# Substitutions in a nanobody designed against a DUF5655 protein

The target is a DUF5655 domain-containing protein from Eubacteriales, and the sequence used may be just one domain of it.

Target sequence: MDQEKLDLFFAKKPQLKSLFLTLDGMLRQRYGSLFFKVQKSQISFCDPRPFCWVWLPIRDGIKGRPEEYLVVSFGLDHEIRHSRLIEAVEPYPGRWTHHTIVSKETELDEELMGWILEAHEWMVNK

Starting nanobody (VHH): QVQLQESGGGLVQPGGSLRLSCAASGTDLGLNSIGWYRQAPGKERELVASIFKLGDLHYAESVEGRFTISRDNVKNTLYLQMNSLKPEDTAMYYCRDMTTKSWGQGTQVTVSS

Here is the predicted structure of the unmutated complex.
Amino acid sequence: MDQEKLDLFFAKKPQLKSLFLTLDGMLRQRYGSLFFKVQKSQISFCDPRPFCWVWLPIRDGIKGRPEEYLVVSFGLDHEIRHSRLIEAVEPYPGRWTHHTIVSKETELDEELMGWILEAHEWMVNK
Amino acid sequence: QVQLQESGGGLVQPGGSLRLSCAASGTDLGLNSIGWYRQAPGKERELVASIFKLGDLHYAESVEGRFTISRDNVKNTLYLQMNSLKPEDTAMYYCRDMTTKSWGQGTQVTVSS
Repeated sequence: MDQEKLDLFFAKKPQLKSLFLTLDGMLRQRYGSLFFKVQKSQISFCDPRPFCWVWLPIRDGIKGRPEEYLVVSFGLDHEIRHSRLIEAVEPYPGRWTHHTIVSKETELDEELMGWILEAHEWMVNK
Repeated sequence: QVQLQESGGGLVQPGGSLRLSCAASGTDLGLNSIGWYRQAPGKERELVASIFKLGDLHYAESVEGRFTISRDNVKNTLYLQMNSLKPEDTAMYYCRDMTTKSWGQGTQVTVSS
């Protein structure tokens, strides 16, 4: 884990780092070879290919959204329609990326984890 | 009707820069997931950079650090600043509104000495 890159990624929103680490811990508990890569605009969870991404929003103060949140996204071979998934887009035929927000630890629940585990399974089998 | 019009392509030497523009009408780029794709001869279109609806930015690994996607909501225009261009960046570049599934007609970028 590259602590320096992680601190820089969350420098303006340090409380979101703890939320990210909770997610990392939950995924690492399931996948012993899991790692993440910190890039300028995103963090990707890999085992060994990317299957789940974490982003910070570009803009704050968007009406109807929490004050601080992570954007969590994951890819599947199909669209899931659910009120919690703010967006689902198909960048390539048969590849759907789903985007949701997480503002507190209680939102790292079995429903979200179930979708991320499904995304991991799709990544392994393609 | 959604219309996307790309411009700014051309011939440039390796190491050079270009700025692509995509003017939109019939859609609000500020509310949608939008991006740039490219297609090199004999290859499938690939996503190069995007701004998703939640504001999350994505770059293909091959262009990260060299390309910058941005949006001017007043002009309803998407941009791609391309720096440190390589011959491998030669392609037709397309603007796409992913929310409406609309494509532009494309603008050619050729990187050659």

The site spans several strands and their neighbouring loops. The target's strands present Trp55, Val71, Ile86, Glu87, Val89 and His99, and its loops add Gln39, Ser41, Ile58, Pro91 and Tyr92, among others. The nanobody meets this surface with CDR2 and parts of CDR1, CDR3 and the framework. Residues are numbered sequentially along each chain, not by an antibody scheme.

All structures and binding changes here are computed predictions, not experimental observations. Each variant makes a substitution in the binder and is compared with the baseline, the best design so far. A substitution is carried forward only if it improves on that baseline.

## 1. M98I

Problem: What does M98I, in CDR3, do to predicted affinity for the target?

Solution: It raises it. Met98 only grazes target Val89, whereas Ile98 rests against it, so a compact, branched hydrocarbon seems to suit this nonpolar spot. Binder Leu57 also gains a backbone hydrogen bond to target Trp55, while binder His58 leaves that ring and binder Arg96 loses its bond to the target's Glu90 backbone. M98I joins the baseline.

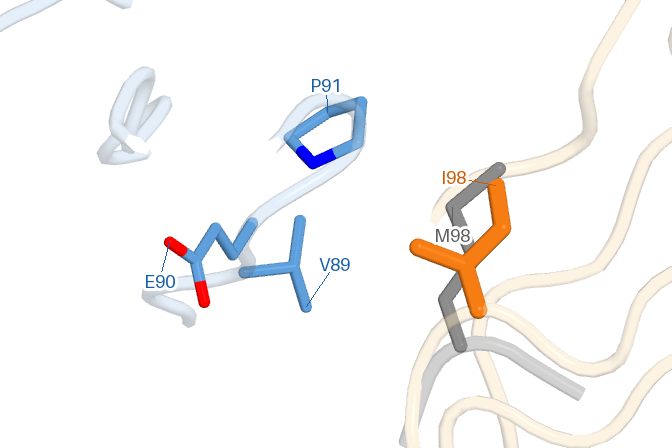
M98I, with the old side chain in gray, the new one in orange, and target Val89, Glu90 and Pro91 in blue. In every panel, a dashed line is a polar contact in that particular model; the description keeps to bonds found in a majority of the models.

## 2. L54F

Problem: Is L54F, in CDR2, a predicted gain, loss or wash?

Solution: A large loss. Leu54 nestles among target Val71, Ile86, His99 and Ile101. The Phe variant yields no reliable binding arrangement, so its contacts cannot be read. The ring may be too bulky, but that is tentative.

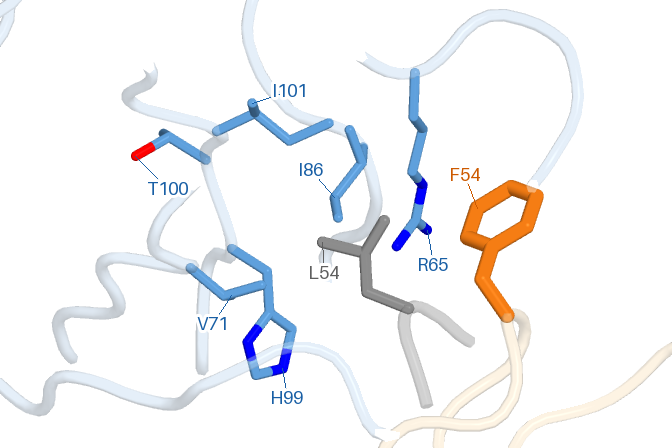
L54F with target Val71, Ile86, His99 and Ile101.

## 3. L54I

Problem: True or false: the L54I variant is predicted to outperform the baseline.

Solution: False, it is expected to underperform. Ile54 keeps target Val71, Ile86 and His99 and adds backbone hydrogen bonds to Arg65 and Glu87, but loses Ile101. Binder His58 returns to target Trp55, while binder Asp56 and Leu57 lose their bonds to target His99 and Ser41. Branching next to the backbone may fit awkwardly here and shift the loop.

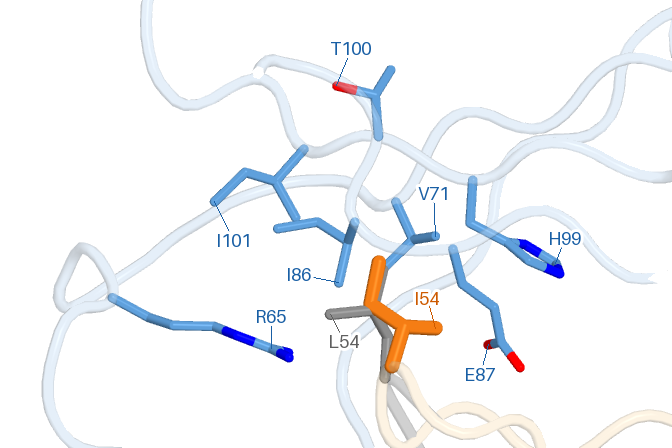
L54I with target Arg65, Val71, Ile86, Glu87, His99 and Ile101.

## 4. D56I

Problem: Would D56I, in CDR2, hurt predicted binding?

Solution: No, it should help. Asp56 hydrogen-bonds to target His99, but it lies against nonpolar Trp55 and Val71 and close to the like charge of Glu87. Ile56 keeps the nonpolar contacts without the charge, and binder His58 regains target Trp55. The better chemical match apparently outweighs losing the His99 bond, binder Leu54's contact with His99 and binder Leu57's backbone bonds. D56I joins M98I in the baseline.

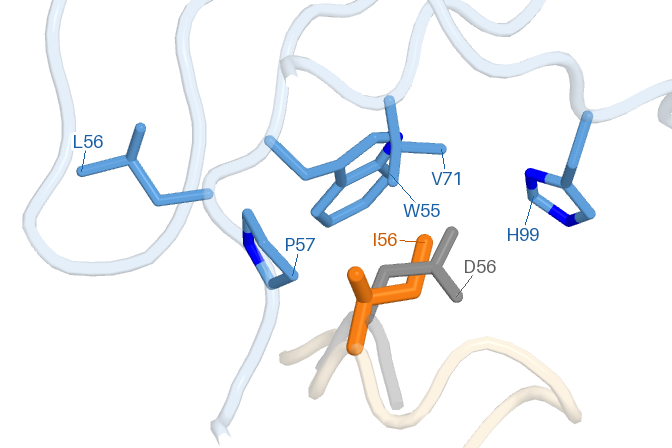
D56I with target Trp55, Val71 and His99.

## 5. L57F

Problem: Say whether L57F, in CDR2, hurts or helps predicted binding.

Solution: Neither. Leu and Phe both lean on target Ile58, and binder Leu54 regains target His99. The larger ring finds no additional partner, which may be why it brings no benefit.

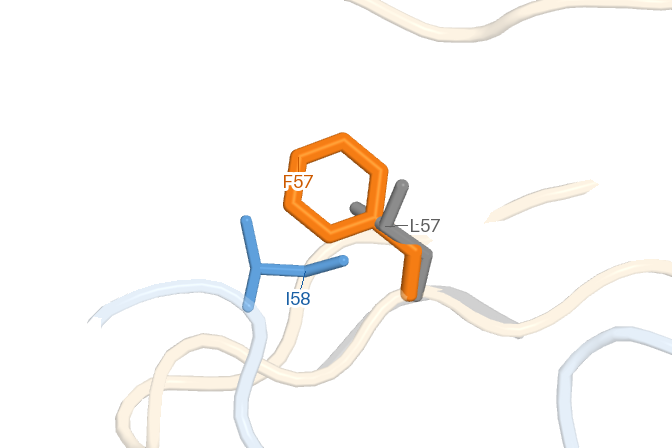
L57F with target Ile58.

## 6. L57P

Problem: What does L57P do to predicted affinity?

Solution: It lowers it sharply. Pro57 still touches target Ile58, but Glu64 in the binder's framework loses its contact with target Lys40 and its hydrogen bond to Ser41. Proline restricts the backbone, so the damage plausibly comes from a change in loop shape.

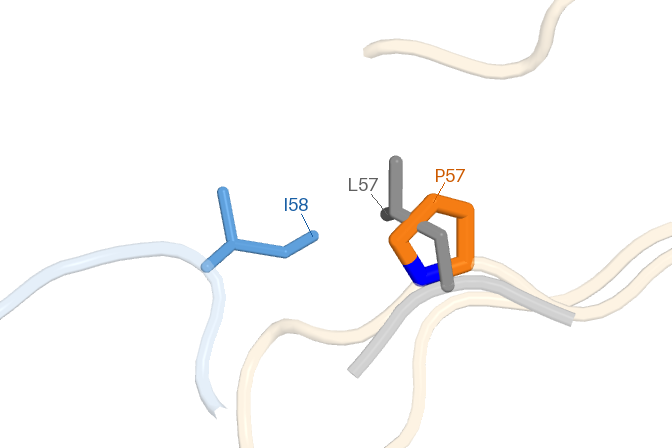
L57P with target Ile58.

## 7. I98T

Problem: Is I98T a predicted gain, loss or wash?

Solution: A large loss. Thr98 still meets target Val89, and binder Leu57 and His58 even gain hydrogen bonds to target Ser41 and Gln42. Thr is branched like Ile but smaller and polar, which suggests that Val89 needs a more hydrophobic partner.

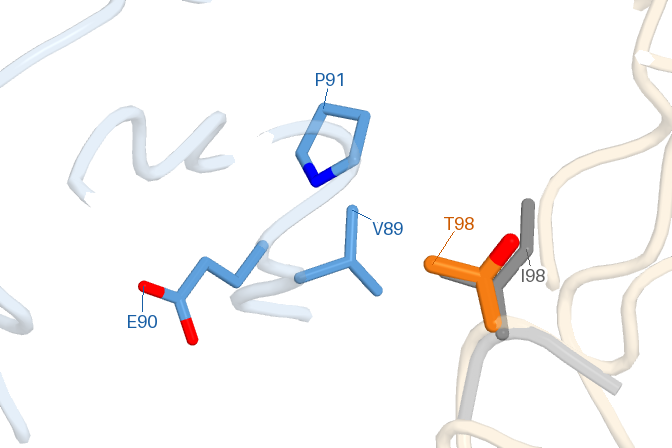
I98T with target Val89, Glu90 and Pro91.

## 8. G55R

Problem: True or false: the G55R variant, altered in CDR2, is predicted to outperform the baseline.

Solution: False, the two should roughly tie. Gly55 only brushes target Ile58. Arg55 forms a backbone-to-backbone hydrogen bond with it and lies along Ile58 and Ile62, while binder Leu54 regains target His99. The new positive charge sits near target Arg59, however, and repulsion may offset the gains.

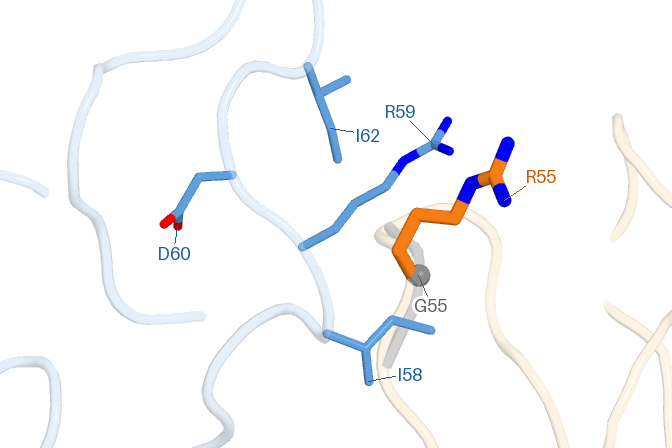
G55R with target Ile58, Arg59 and Ile62.

## 9. L54F with Ile56 present

Problem: Would L54F hurt predicted binding now that the baseline carries Ile56?

Solution: Yes, it is predicted to hurt. Leu54 touches target Val71, Ile86 and Ile101. Phe54 keeps only Ile86 and lies against Arg65 instead, while binder Ile56 picks up target His99. The ring seems too large to settle where Leu sits.

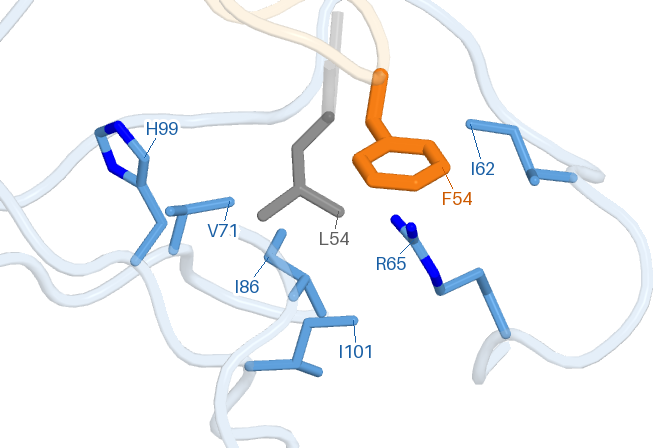
L54F with target Arg65, Val71, Ile86 and Ile101.

## 10. S33Y

Problem: Say whether S33Y, in CDR1, hurts or helps predicted binding.

Solution: It hurts badly. Ser33 hydrogen-bonds to target Glu87. Tyr33 gives up that bond and lands on target Val89, which binder Phe52 and Ile98 both lose. The large ring appears to crowd out better-placed neighbours.

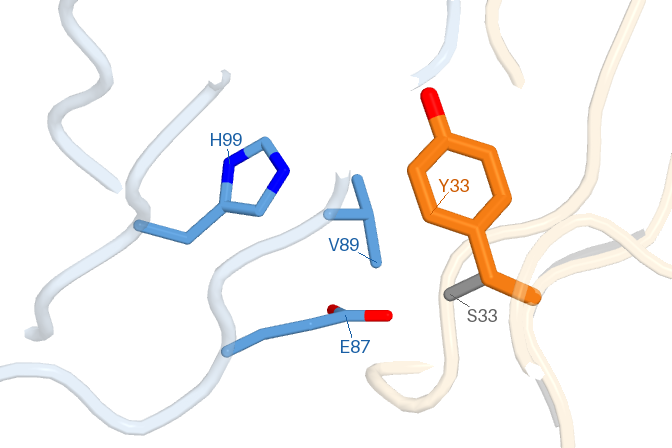
S33Y with target Glu87, Val89 and His99.

## 11. K53H

Problem: What does K53H, in CDR2, do to predicted affinity?

Solution: It lowers it. Both residues lie against target Glu87 and hydrogen-bond to it through the backbone, so the contacts do not explain the drop. One possibility is that positively charged Lys complements the acid better than mostly neutral His.

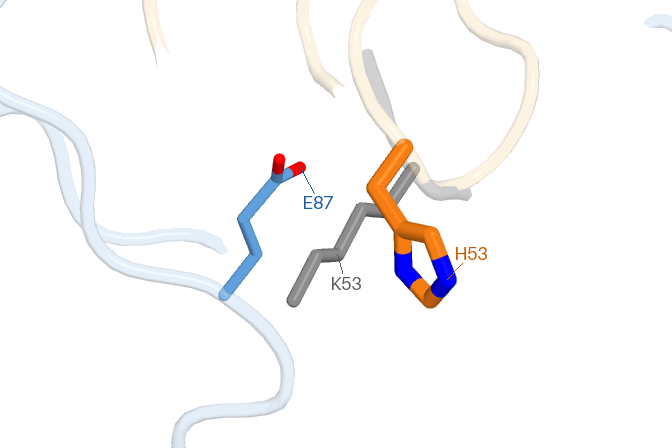
K53H with target Glu87.

## 12. F52T

Problem: Is F52T, in CDR2, a predicted gain, loss or wash?

Solution: A large loss. Phe52 covers target Val89 and His99, whereas Thr52 leaves both and hydrogen-bonds to Glu87. Binder Ser33 and Ile56 pick up the vacated residues, binder Leu54 trades target Val71 for a backbone bond to Arg65, and binder Glu64 loses its bond to target Gln39. These rearrangements apparently cannot replace a broad aromatic surface.

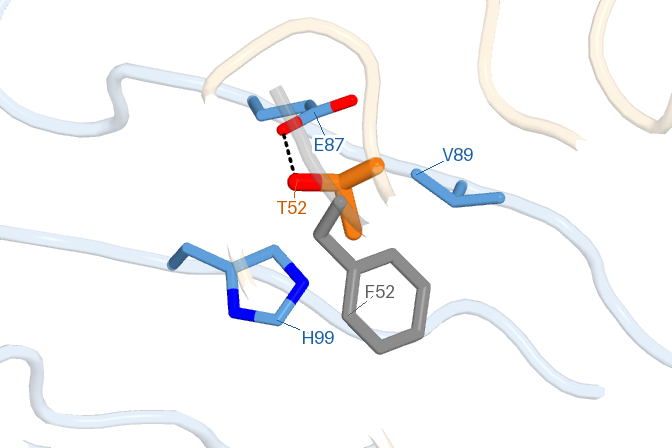
F52T with target Glu87, Val89 and His99.

## 13. K53G

Problem: True or false: the K53G variant is predicted to outperform the baseline.

Solution: False, it should underperform. Gly53 keeps the backbone hydrogen bond to target Glu87 but has no side chain to lay against it. His keeps that contact and also falls short, so the lost positive charge is a plausible common cause.

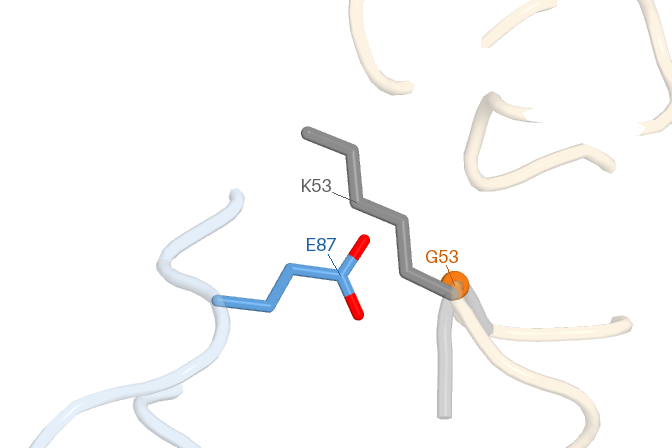
K53G with target Glu87.

## 14. L57E

Problem: Would L57E hurt predicted binding?

Solution: No, it likely has no real effect. Glu57 touches target Ile58 just as Leu does. With Leu, Phe and Glu performing alike, this side chain is probably exposed enough for its chemistry to matter little.

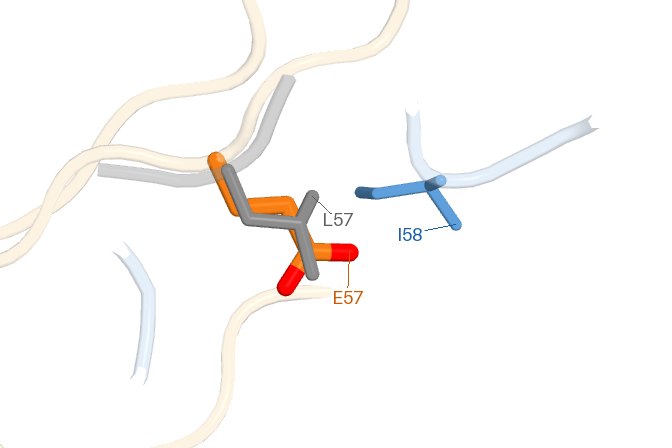
L57E with target Ile58.

## 15. I56T

Problem: Say whether I56T hurts or helps predicted binding.

Solution: It hurts. Thr56 touches the same target residues as Ile, Trp55 and Val71, but offers less hydrocarbon and brings a hydroxyl. Since Ile also outperforms Asp, this patch appears to prefer a fully nonpolar side chain.

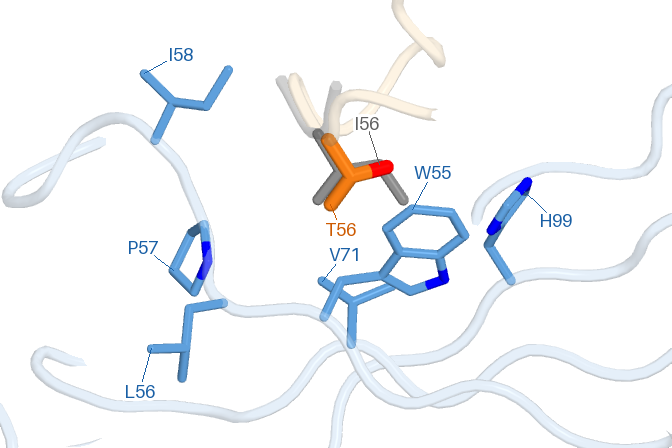
I56T with target Trp55, Val71 and His99.

## 16. F52L

Problem: What does F52L do to predicted affinity?

Solution: It lowers it greatly. Leu52 keeps target His99 but no longer reaches Val89, and binder Leu54's added contact with His99 and backbone bond to Glu87 do not compensate. Hydrophobicity alone seems insufficient: neither Leu nor Thr spans Val89 and His99 as the ring does.

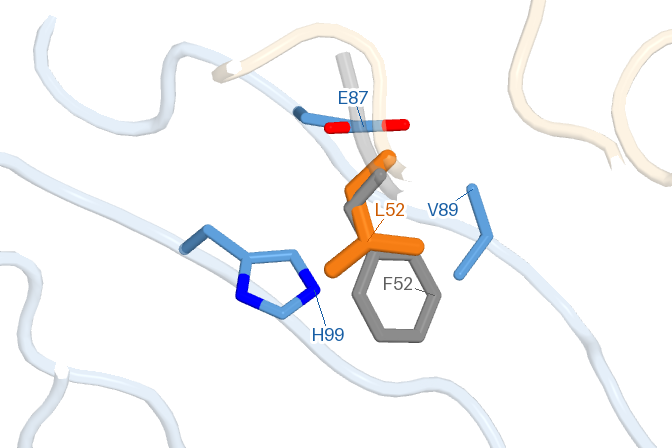
F52L with target Glu87, Val89 and His99.

## 17. G55F

Problem: Is G55F a predicted gain, loss or wash?

Solution: A wash. Where Gly55 hardly meets target Ile58, Phe55 bonds to it backbone to backbone and lies against target Arg59 and Ile62. Binder Leu54 again regains target His99. Even without a charge clash the added contacts bring no benefit, suggesting that a side chain here contributes little.

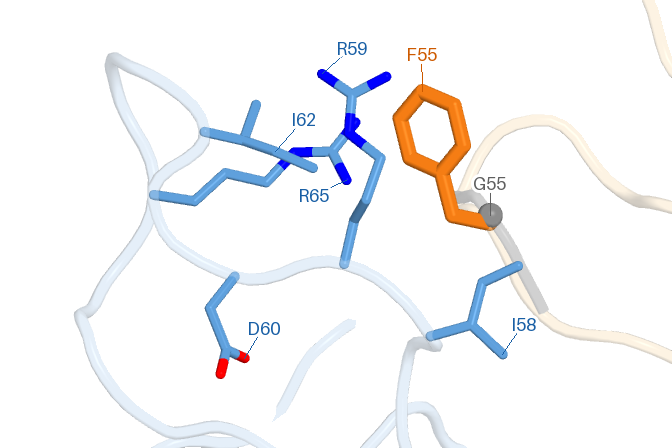
G55F with target Ile58, Arg59 and Ile62.

## 18. L54A

Problem: True or false: the L54A variant is predicted to outperform the baseline.

Solution: True, it should outperform it. Ala54 gives up target Val71 and Ile101, keeps Ile86, touches His99 and forms backbone hydrogen bonds to Arg65 and Glu87. Ile54 makes those bonds too, on an earlier baseline, yet fares worse than Leu, so they cannot be the whole explanation. A small side chain may let the loop make them without crowding. L54A joins the baseline.

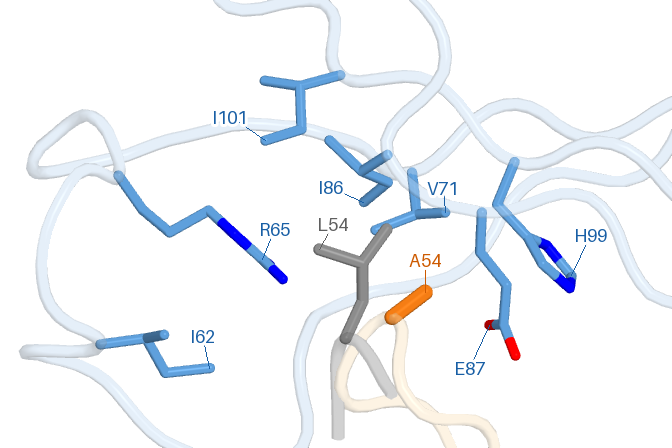
L54A with target Arg65, Val71, Ile86, Glu87, His99 and Ile101.

## 19. H58N

Problem: Would H58N, in CDR2, hurt predicted binding?

Solution: No, little change is expected. His58 and Asn58 both rest against target Trp55, so this contact does not seem to need a ring on the binder's side.

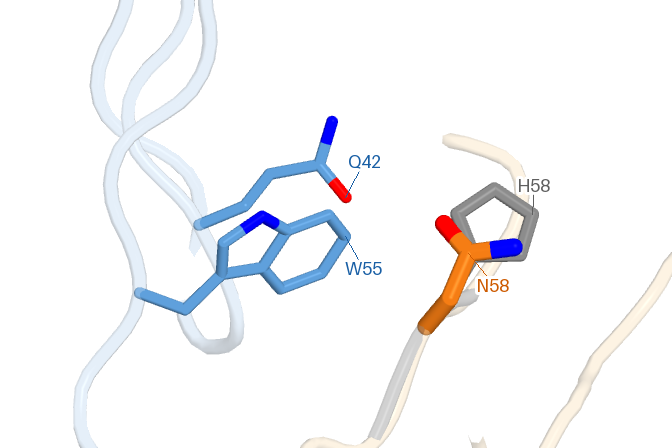
H58N with target Gln42 and Trp55.

## The resulting design

The best design overall is variant 18, which carries M98I, D56I and L54A. It is predicted to bind far better than the starting nanobody, and its interface is modelled with confidence.

Final sequence: QVQLQESGGGLVQPGGSLRLSCAASGTDLGLNSIGWYRQAPGKERELVASIFKAGILHYAESVEGRFTISRDNVKNTLYLQMNSLKPEDTAMYYCRDITTKSWGQGTQVTVSS

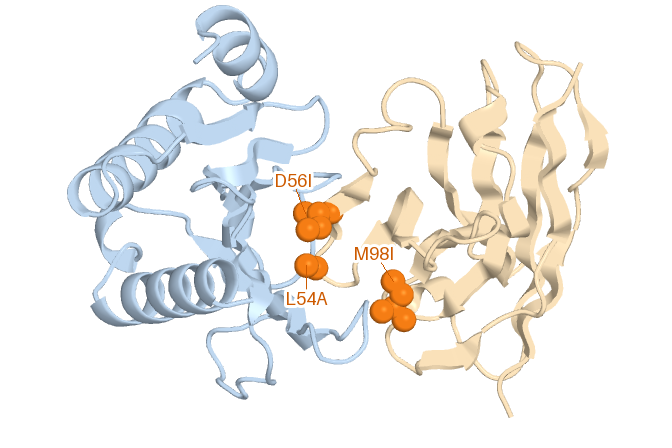
The whole final complex, with the target in pale blue, the binder in pale orange and the side chains that differ from the start as orange spheres.

## What this target wants from a binder

The predictions favor a CDR2 with well-fitted nonpolar side chains: aromatic Phe52 across target Val89 and His99, Ile56 against target Trp55 and Val71, and small Ala54 beside target Ile86, leaving its backbone to bond with Arg65 and Glu87. They also favor Ile at binder position 98, near target Val89, although that contact is not evident in the final model. Around target Glu87, they favor keeping the binder's small hydrogen-bonding Ser33 and positive Lys53.

Other contacts in the final model go untested. Binder Glu61 and Lys101 form salt bridges with target Lys37 and Glu90, binder Glu64 bonds to the target loop from Gln39 to Ser41, and binder Tyr37, Leu47 and Arg96 hold target Pro91 and Tyr92.

Binder positions 55, 57 and 58 tolerate change without predicted gain, except that proline at 57 is strongly disfavored. The predictions also argue against Phe or Ile at 54, polar residues at 56 or 98, a large ring at 33, and smaller replacements for Phe52. Overall, they reward a match of size and polarity more than added contacts.